Nanobody substitutions against a Bradyrhizobium GFA family protein

An exposed leucine on a beta strand is the landmark of this site on a GFA family protein from an unclassified Bradyrhizobium. Three residues of the starting nanobody, a 125-residue VHH, converge on it. All structures and outcomes here come from computation, and none from experiment.

Target sequence (possibly one domain of the protein): MNDGGKSEELHEGGCLCGAVRFRTVGAPIKVTVCHCPLCQRTSGSAFTVELIFLRKAVGFEGAPSSTYTYRSPDHGRLLHYNFCPTCGTRLGVTLERFPTLQIIYAGVYDDPSWVKPDSHIFTRSAAAWTLLPEDVDCFSANMMDEQGNPQKPLARKVW

Starting nanobody: QVQLVESGGGSVQAGGSLRLSCAASGRTDSLKFMAWFRQAPGKERENVAVIFSSGDDTYYAESVKGRFTISRDNAKNTVYLQMNSLKPEDTAVYYCAADSDLSSVFFNPNRIKYWGQGTQVTVSS

A model of the two together, with the target as the first chain:
Amino acid sequence: MNDGGKSEELHEGGCLCGAVRFRTVGAPIKVTVCHCPLCQRTSGSAFTVELIFLRKAVGFEGAPSSTYTYRSPDHGRLLHYNFCPTCGTRLGVTLERFPTLQIIYAGVYDDPSWVKPDSHIFTRSAAAWTLLPEDVDCFSANMMDEQGNPQKPLARKVW
Amino acid sequence: QVQLVESGGGSVQAGGSLRLSCAASGRTDSLKFMAWFRQAPGKERENVAVIFSSGDDTYYAESVKGRFTISRDNAKNTVYLQMNSLKPEDTAVYYCAADSDLSSVFFNPNRIKYWGQGTQVTVSS
């Protein structure tokens, strides 16, 4: 495949201080909003907006990011959070479960206005004031269980 | 418009090796991955290994890491699964799968568009 697709989108971003930069090539595999307590704690927000890419679609530039590794008590697997060691900006995360993937947070793009979430997960933990969309799938927990089986989205009559 | 044909299944004693092949034909230029899944009797179909078209990156289920190797021959549009150190628990029908939508293999395998017919692998103790 010579022309990485007609939609060879290039989007750039980085940390607050500018030391760590990145580029992403093409559309993300998925854009999901995660409401789980871990995402709430790590972001200091009601949720994270996560763009999921193959690692090869993400190029980091400038100073190297640092990694904080956390073992989830819920499933025992490692999460590797990427952040700027100079200014603390959280850029993304890689997952032991899917080692070929890189997650980038929407808010660290220079212009995130093109980002369009296609799913919400862990909505059972969503803040009471958060309105969930009607036009994308929302899941009480993850999209898949620990065995890799798809889970059912919430009924579309809410909100 | 893509056909997938598996071959190389059979019976082997525990500790043995087998090599599966999956030949892809038709309009293969839009595929983003080829993958192996397996289904043992009475169990859900599970992902075994994935190879991505955009590079040489691979993914393996934890249960097969270090024993199985997925590889590709682009000239033949063929993907292989080398299975070493086989265990009775590896007994299953093995299916080749492919799609142009990467999200399917990671997050919704039921929506994967192209599947082979399957080839039986039996590992006796």
């Amino acid at each position: 495949m010579n022309d990485g697709g007609k939609s060879e989108e290039l989007h750039e971003g980085g940390c607050l201080c500018g030391a760590v930069r990145f580029r992403t090539v093409g559309a993300p595999i998925k854009v999901t909003v995660c409401h789980c307590p871990l995402c709430q704690r790590t972001s200091g927000s009601a949720f994270t907006v996560e763009l999921i890419f193959l690692r090869k679609a993400v190029g980091f530039e400038g100073a190297p990011s640092s990694t904080y590794t956390y073992r989830s008590p819920d499933h025992g697997r490692l999460l590797h959070y990427n952040f700027c060691p100079t200014c603390g900006t959280r850029l993304g995360v890689t997952l032991e479960r899917f080692p070929t993937l890189q997650i980038i947070y929407a808010g660290v793009y220079d212009d995130p206005s093109w980002v369009k979430p296609d799913s919400h997960i862990f909505t059972r933990s969503a803040a009471a004031w958060t309105l969930l969309p009607e036009d994308v799938d929302c899941f009480s927990a993850n999209m898949m269980d620990e065995q890799g089986n798809p889970q059912k989205p919430l009924a579309r009559k809410v909100w | 418009q893509v056909q997938l044909v598996e071959s190389g299944g059979g019976s082997v004693q525990a500790g043995g090796s087998l090599r599966l092949s999956c030949a892809a034909s038709g309009r293969t230029d839009s595929l983003k991955f080829m993958a192996w899944f397996r289904q043992a009797p009475g169990k859900e179909r599970e992902n075994v290994a994935v190879i991505f078209s955009s590079g040489d990156d691979t993914y393996y289920a934890e249960s097969v890491k270090g024993r199985f190797t997925i590889s590709r021959d682009n000239a033949k549009n063929t993907v292989y699964l080398q299975m070493n150190s086989l265990k009775p628990e590896d007994t299953a029908v093995y299916y080749c799968a492919a799609d142009s939508d990467l999200s399917s293999v990671f997050f919704n395998p039921n929506r994967i568009k192209y599947w082979g017919q399957g080839t039986q692998v039996t590992v006796s103790s």

Numbering is sequential along each chain and follows no antibody scheme. The leucine is target Leu54, which forms a greasy surface with Ile29, Ile52, Phe98 and Leu101. The nanobody covers this surface with CDR3 residues Leu102, Phe106 and Phe107, while CDR2 lies along target Leu54, Lys56 and the loop from Phe98 to Thr100.

Mutant 1 is Tyr59→Gln in CDR2, where the tyrosine rests against target Phe98 and Pro99. The substitution is predicted to strengthen binding and is carried forward. Gln59 keeps the Pro99 contact and adds a hydrogen bond to target Thr100. The flexible amide probably suits this loop because it can both pack and reach a polar partner.

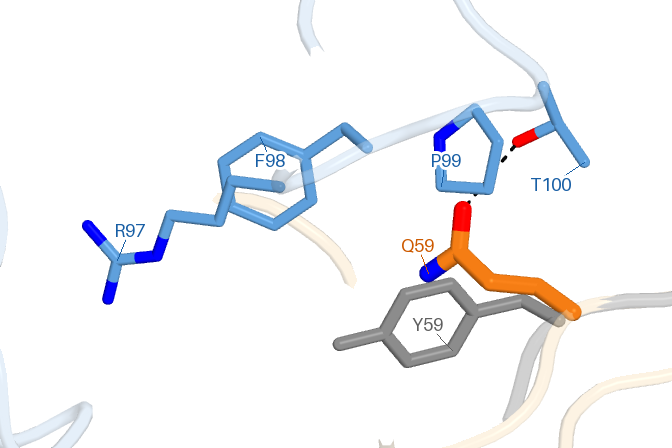
Tyr59→Gln beside target Arg97, Phe98, Pro99 and Thr100, with the old side chain gray, the new one orange and target residues blue. Throughout, dashed lines are the polar contacts of just the one model drawn; some don't hold up in repeat predictions, and the text doesn't count them.

Mutant 2, Gln59→Lys, replaces the glutamine that touches target Pro99 and hydrogen-bonds to Thr100. It ranks worse than the best design so far, so Gln59 stays. The lysine makes no lasting contact with the target. It cannot accept a hydrogen bond and its charge is costly to take out of water, so it may simply prefer the solvent.

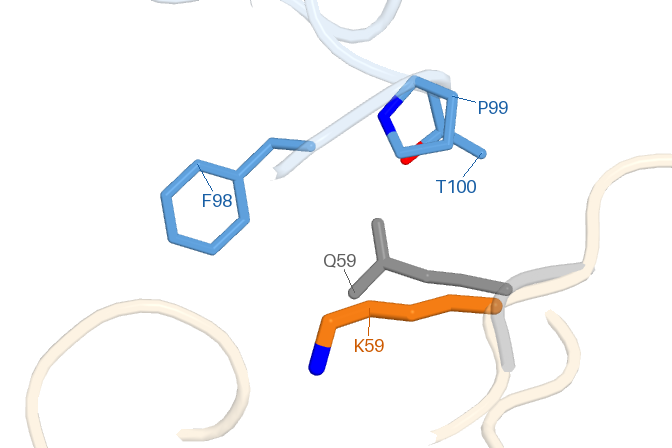
Gln59→Lys near target Phe98, Pro99 and Thr100.

Mutant 3 is Pro109→Asn in CDR3. This proline lies against target Pro150 in the starting model, and against Met144 in the best design so far. Predicted binding is about the same, and the proline is retained. Asn109 only grazes target Met144 and Gly148, while nanobody Ser54 picks up packing on target Lys56. One modest set of contacts seems to replace another.

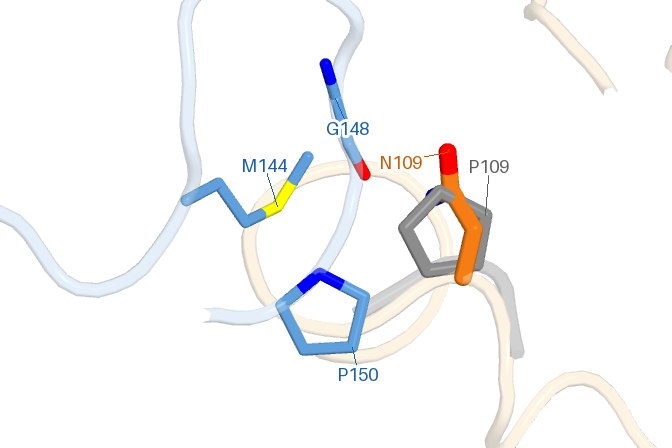
Pro109→Asn with target Met144, Gly148 and Pro150.

Mutant 4, Pro109→Gly, removes the same ring from its place against target Met144. The result is a large predicted loss, and the substitution is dropped. Gly109 has no stable target contact. Since asparagine is tolerated with little contact and no ring, the likelier problem is glycine's extra backbone freedom, which could loosen CDR3.

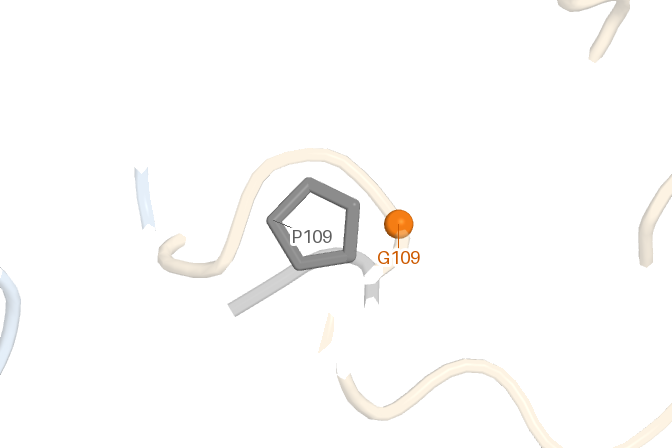
Pro109→Gly, with the old binder laid onto the new pose and no target residue close enough to draw.

Mutant 5 is Ser54→Thr in CDR2, where the serine's backbone hydrogen-bonds to target Lys56. The ranking hardly moves, so the serine remains. Thr54 just brushes Lys56, and nanobody Pro109 gains contact with target Pro150. Neither the hydrogen bond nor the added methyl group appears decisive.

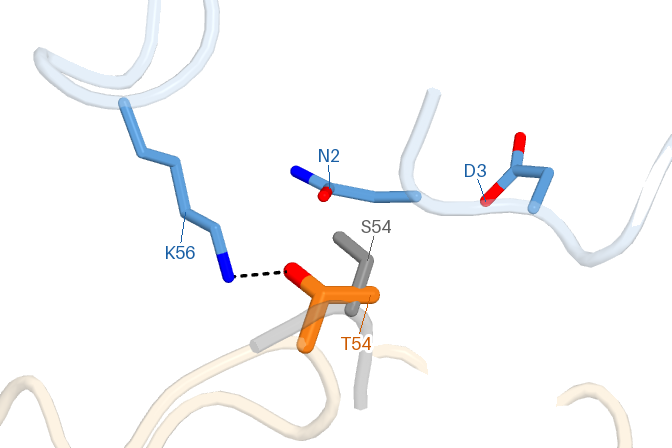
Ser54→Thr near target Asn2, Asp3 and Lys56.

Mutant 6, Asp57→Asn, changes a CDR2 aspartate that makes only glancing contact with target Lys56. This is predicted to weaken binding and is not kept. Asn57 actually packs more closely on the lysine, so contact alone does not explain the result. The two side chains are nearly the same shape, which points to charge: a carboxylate can attract a lysine without touching it.

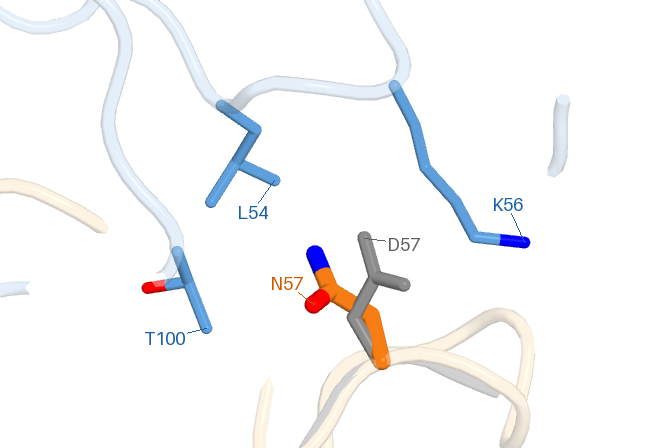
Asp57→Asn with target Leu54, Lys56 and Thr100.

Mutant 7 is Ser103→Ala, at a CDR3 position in light contact with target Ile29 and Lys30. There is no appreciable predicted change, and Ser103 stays. The alanine settles against Lys30, suggesting that the serine hydroxyl contributes little.

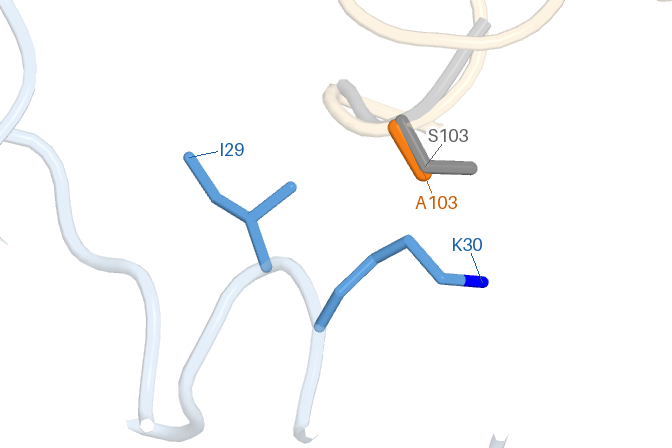
Ser103→Ala beside target Ile29 and Lys30.

Mutant 8, Gly55→Ser, adds a small side chain where CDR2 skims target Lys56. It ranks level with the best design so far and is set aside. Ser55 does pack on Lys56, but presumably covers too little surface to matter.

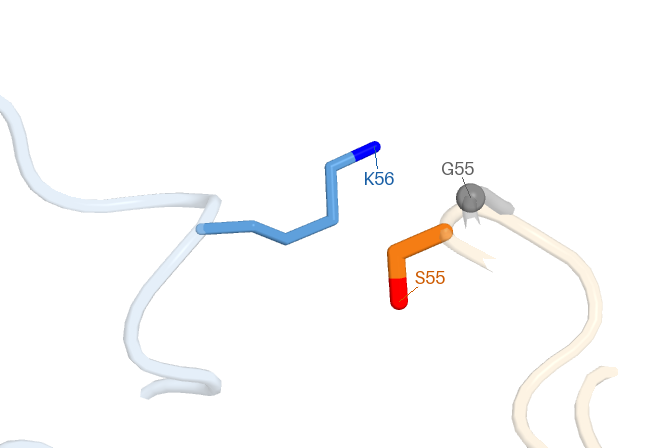
Gly55→Ser beside target Lys56.

Mutant 9, Gly55→Tyr, puts an aromatic ring at that same point of faint contact with target Lys56. A predicted gain follows, and this becomes the best design so far. Tyr55 lies across target Leu54, Lys56 and Ala57. The likely advantage over serine is breadth, since a ring can cover the hydrocarbon stem of the lysine and its nonpolar neighbours together.

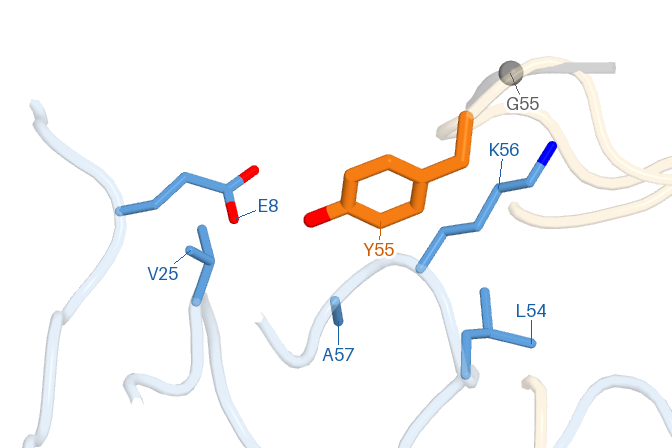
Gly55→Tyr among target Glu8, Val25, Leu54, Lys56 and Ala57.

Mutant 10 is Pro109→Arg, again replacing the proline that sits against target Met144. It ranks better, and Arg109 joins Gln59 and Tyr55 in the design. The arginine hydrogen-bonds to the backbone of target Gly148 and to Asn149, and also packs on Asn149, although nanobody Asn110 loses contact with target Pro150. Its long reach and multiple hydrogen-bond donors probably let it engage this loop in a way the shorter asparagine cannot.

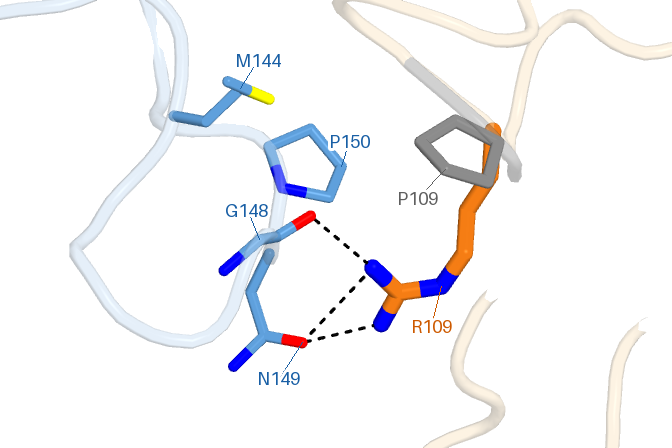
Pro109→Arg with target Met144, Gly148, Asn149 and Pro150.

Mutant 11 repeats Ser103→Ala in the updated design, where the serine now packs on target Lys30. Predicted binding is again essentially unchanged, and the serine is kept. Alanine makes the same contact, so either small residue seems to serve.

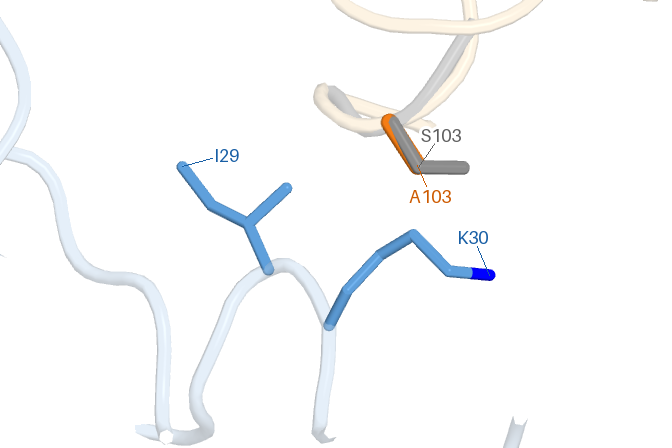
Ser103→Ala in the updated design, near target Ile29 and Lys30.

Mutant 12, Phe52→Thr, replaces the CDR2 ring that spans target Leu54 and Thr100. It is predicted to weaken binding sharply, so Phe52 stays. Thr52 reaches only Leu54. New contacts from nanobody Asp57 to target Thr100 and from nanobody Phe107 to target Phe98 do not compensate. The ring probably fills a space between strand and loop that threonine leaves open.

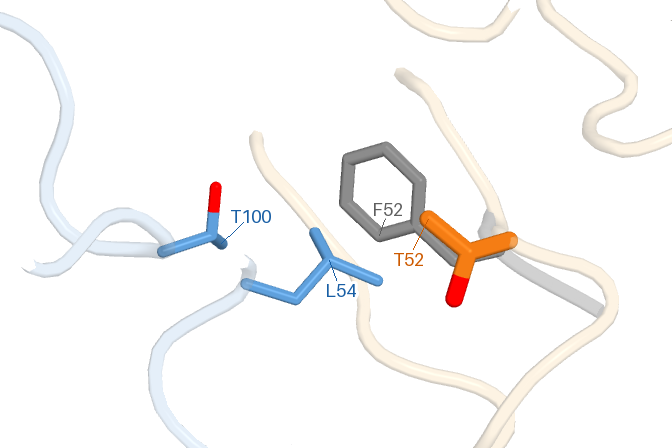
Phe52→Thr with target Leu54 and Thr100.

Mutant 13 is Arg111→Lys, at a CDR3 residue with no persistent target contact. The two versions rank about equally, and the arginine remains. Lysine also stays clear of the target and preserves the charge, so the interface has little reason to respond.

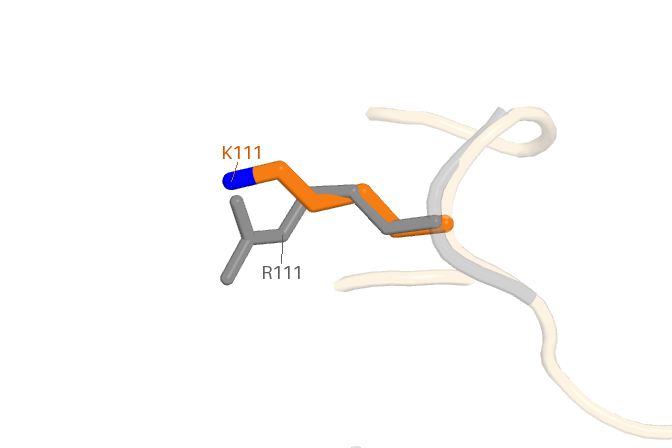
Arg111→Lys, with no target residue near enough to show.

Mutant 14, Ser103→Arg, exchanges the serine against target Lys30 for a long, charged side chain. This brings a predicted loss and is discarded. Arg103 packs on target Ile29 and Lys30, nanobody Glu44 gains a hydrogen bond to target Asn149, and nanobody Asn110 regains target Pro150. However, nanobody Arg109 loses its hydrogen bond to target Gly148 and its packing on Asn149. The added bulk may shift CDR3, and a positive charge beside Lys30 may also be repelled.

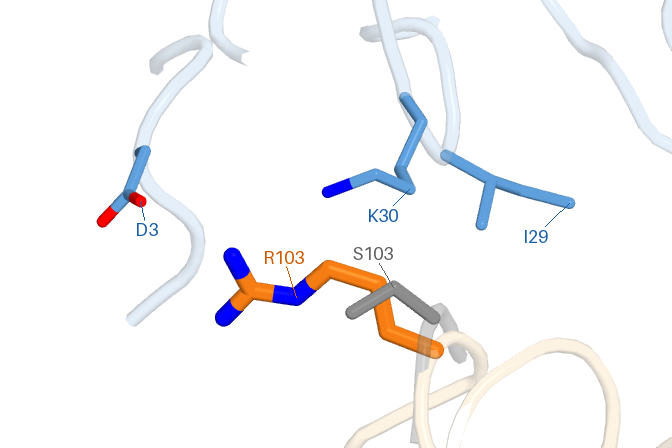
Ser103→Arg near target Asp3, Ile29 and Lys30.

Mutant 15 is Leu102→Tyr, where the CDR3 leucine nestles against target Ile29 and Leu54. It ranks far worse, and the leucine is retained. Tyr102 touches the same two residues, while nanobody Phe107 gains target Met144 and nanobody Ser103 loses target Lys30. These contacts do not account for so large a drop. Possibly the longer, rigid ring and its hydroxyl fit poorly in a snug aliphatic spot.

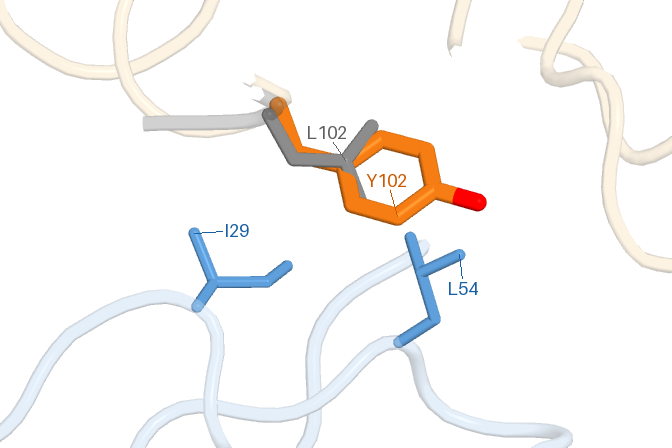
Leu102→Tyr against target Ile29 and Leu54.

The best design overall is mutant 10, carrying Gly55→Tyr + Tyr59→Gln + Pro109→Arg. It ranks far better than the starting nanobody, and its interface is predicted with confidence.

Final nanobody: QVQLVESGGGSVQAGGSLRLSCAASGRTDSLKFMAWFRQAPGKERENVAVIFSSYDDTQYAESVKGRFTISRDNAKNTVYLQMNSLKPEDTAVYYCAADSDLSSVFFNRNRIKYWGQGTQVTVSS

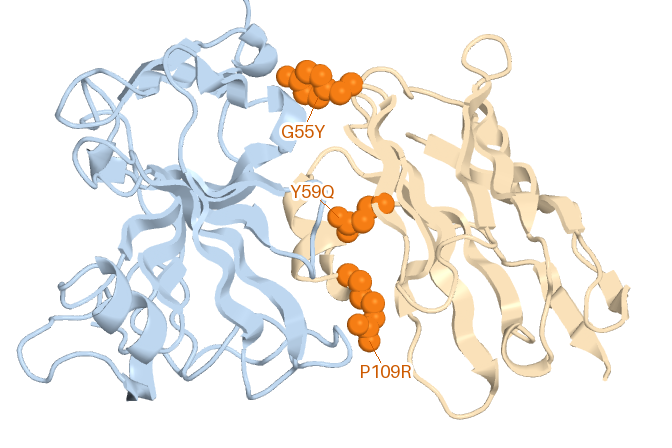
The final complex, with the target pale blue, the nanobody pale orange and the side chains that differ from the start as orange spheres.

For this target, the predictions favor a well-fitted hydrophobic core. That means an aromatic ring at nanobody position 52, spanning target Leu54 and Thr100, and leucine at 102, against target Ile29 and Leu54. Nanobody Phe106 and Phe107 cover much of the remaining greasy surface, though no mutant tests them.

Around that core, the predictions favor glutamine at nanobody position 59 to hydrogen-bond with target Thr100, and arginine at 109 to reach target Gly148 and Asn149. Near target Lys56, they prefer a broad ring at nanobody position 55 and a negative charge at 57. Position 103 does best with a small residue, while 54 and 111 tolerate the conservative substitutions tried.

The largest predicted losses come from shrinking nanobody Phe52 to threonine, enlarging Leu102 to tyrosine and placing glycine at 109. The predictions also argue against lysine at 59, arginine at 103 and neutralizing Asp57.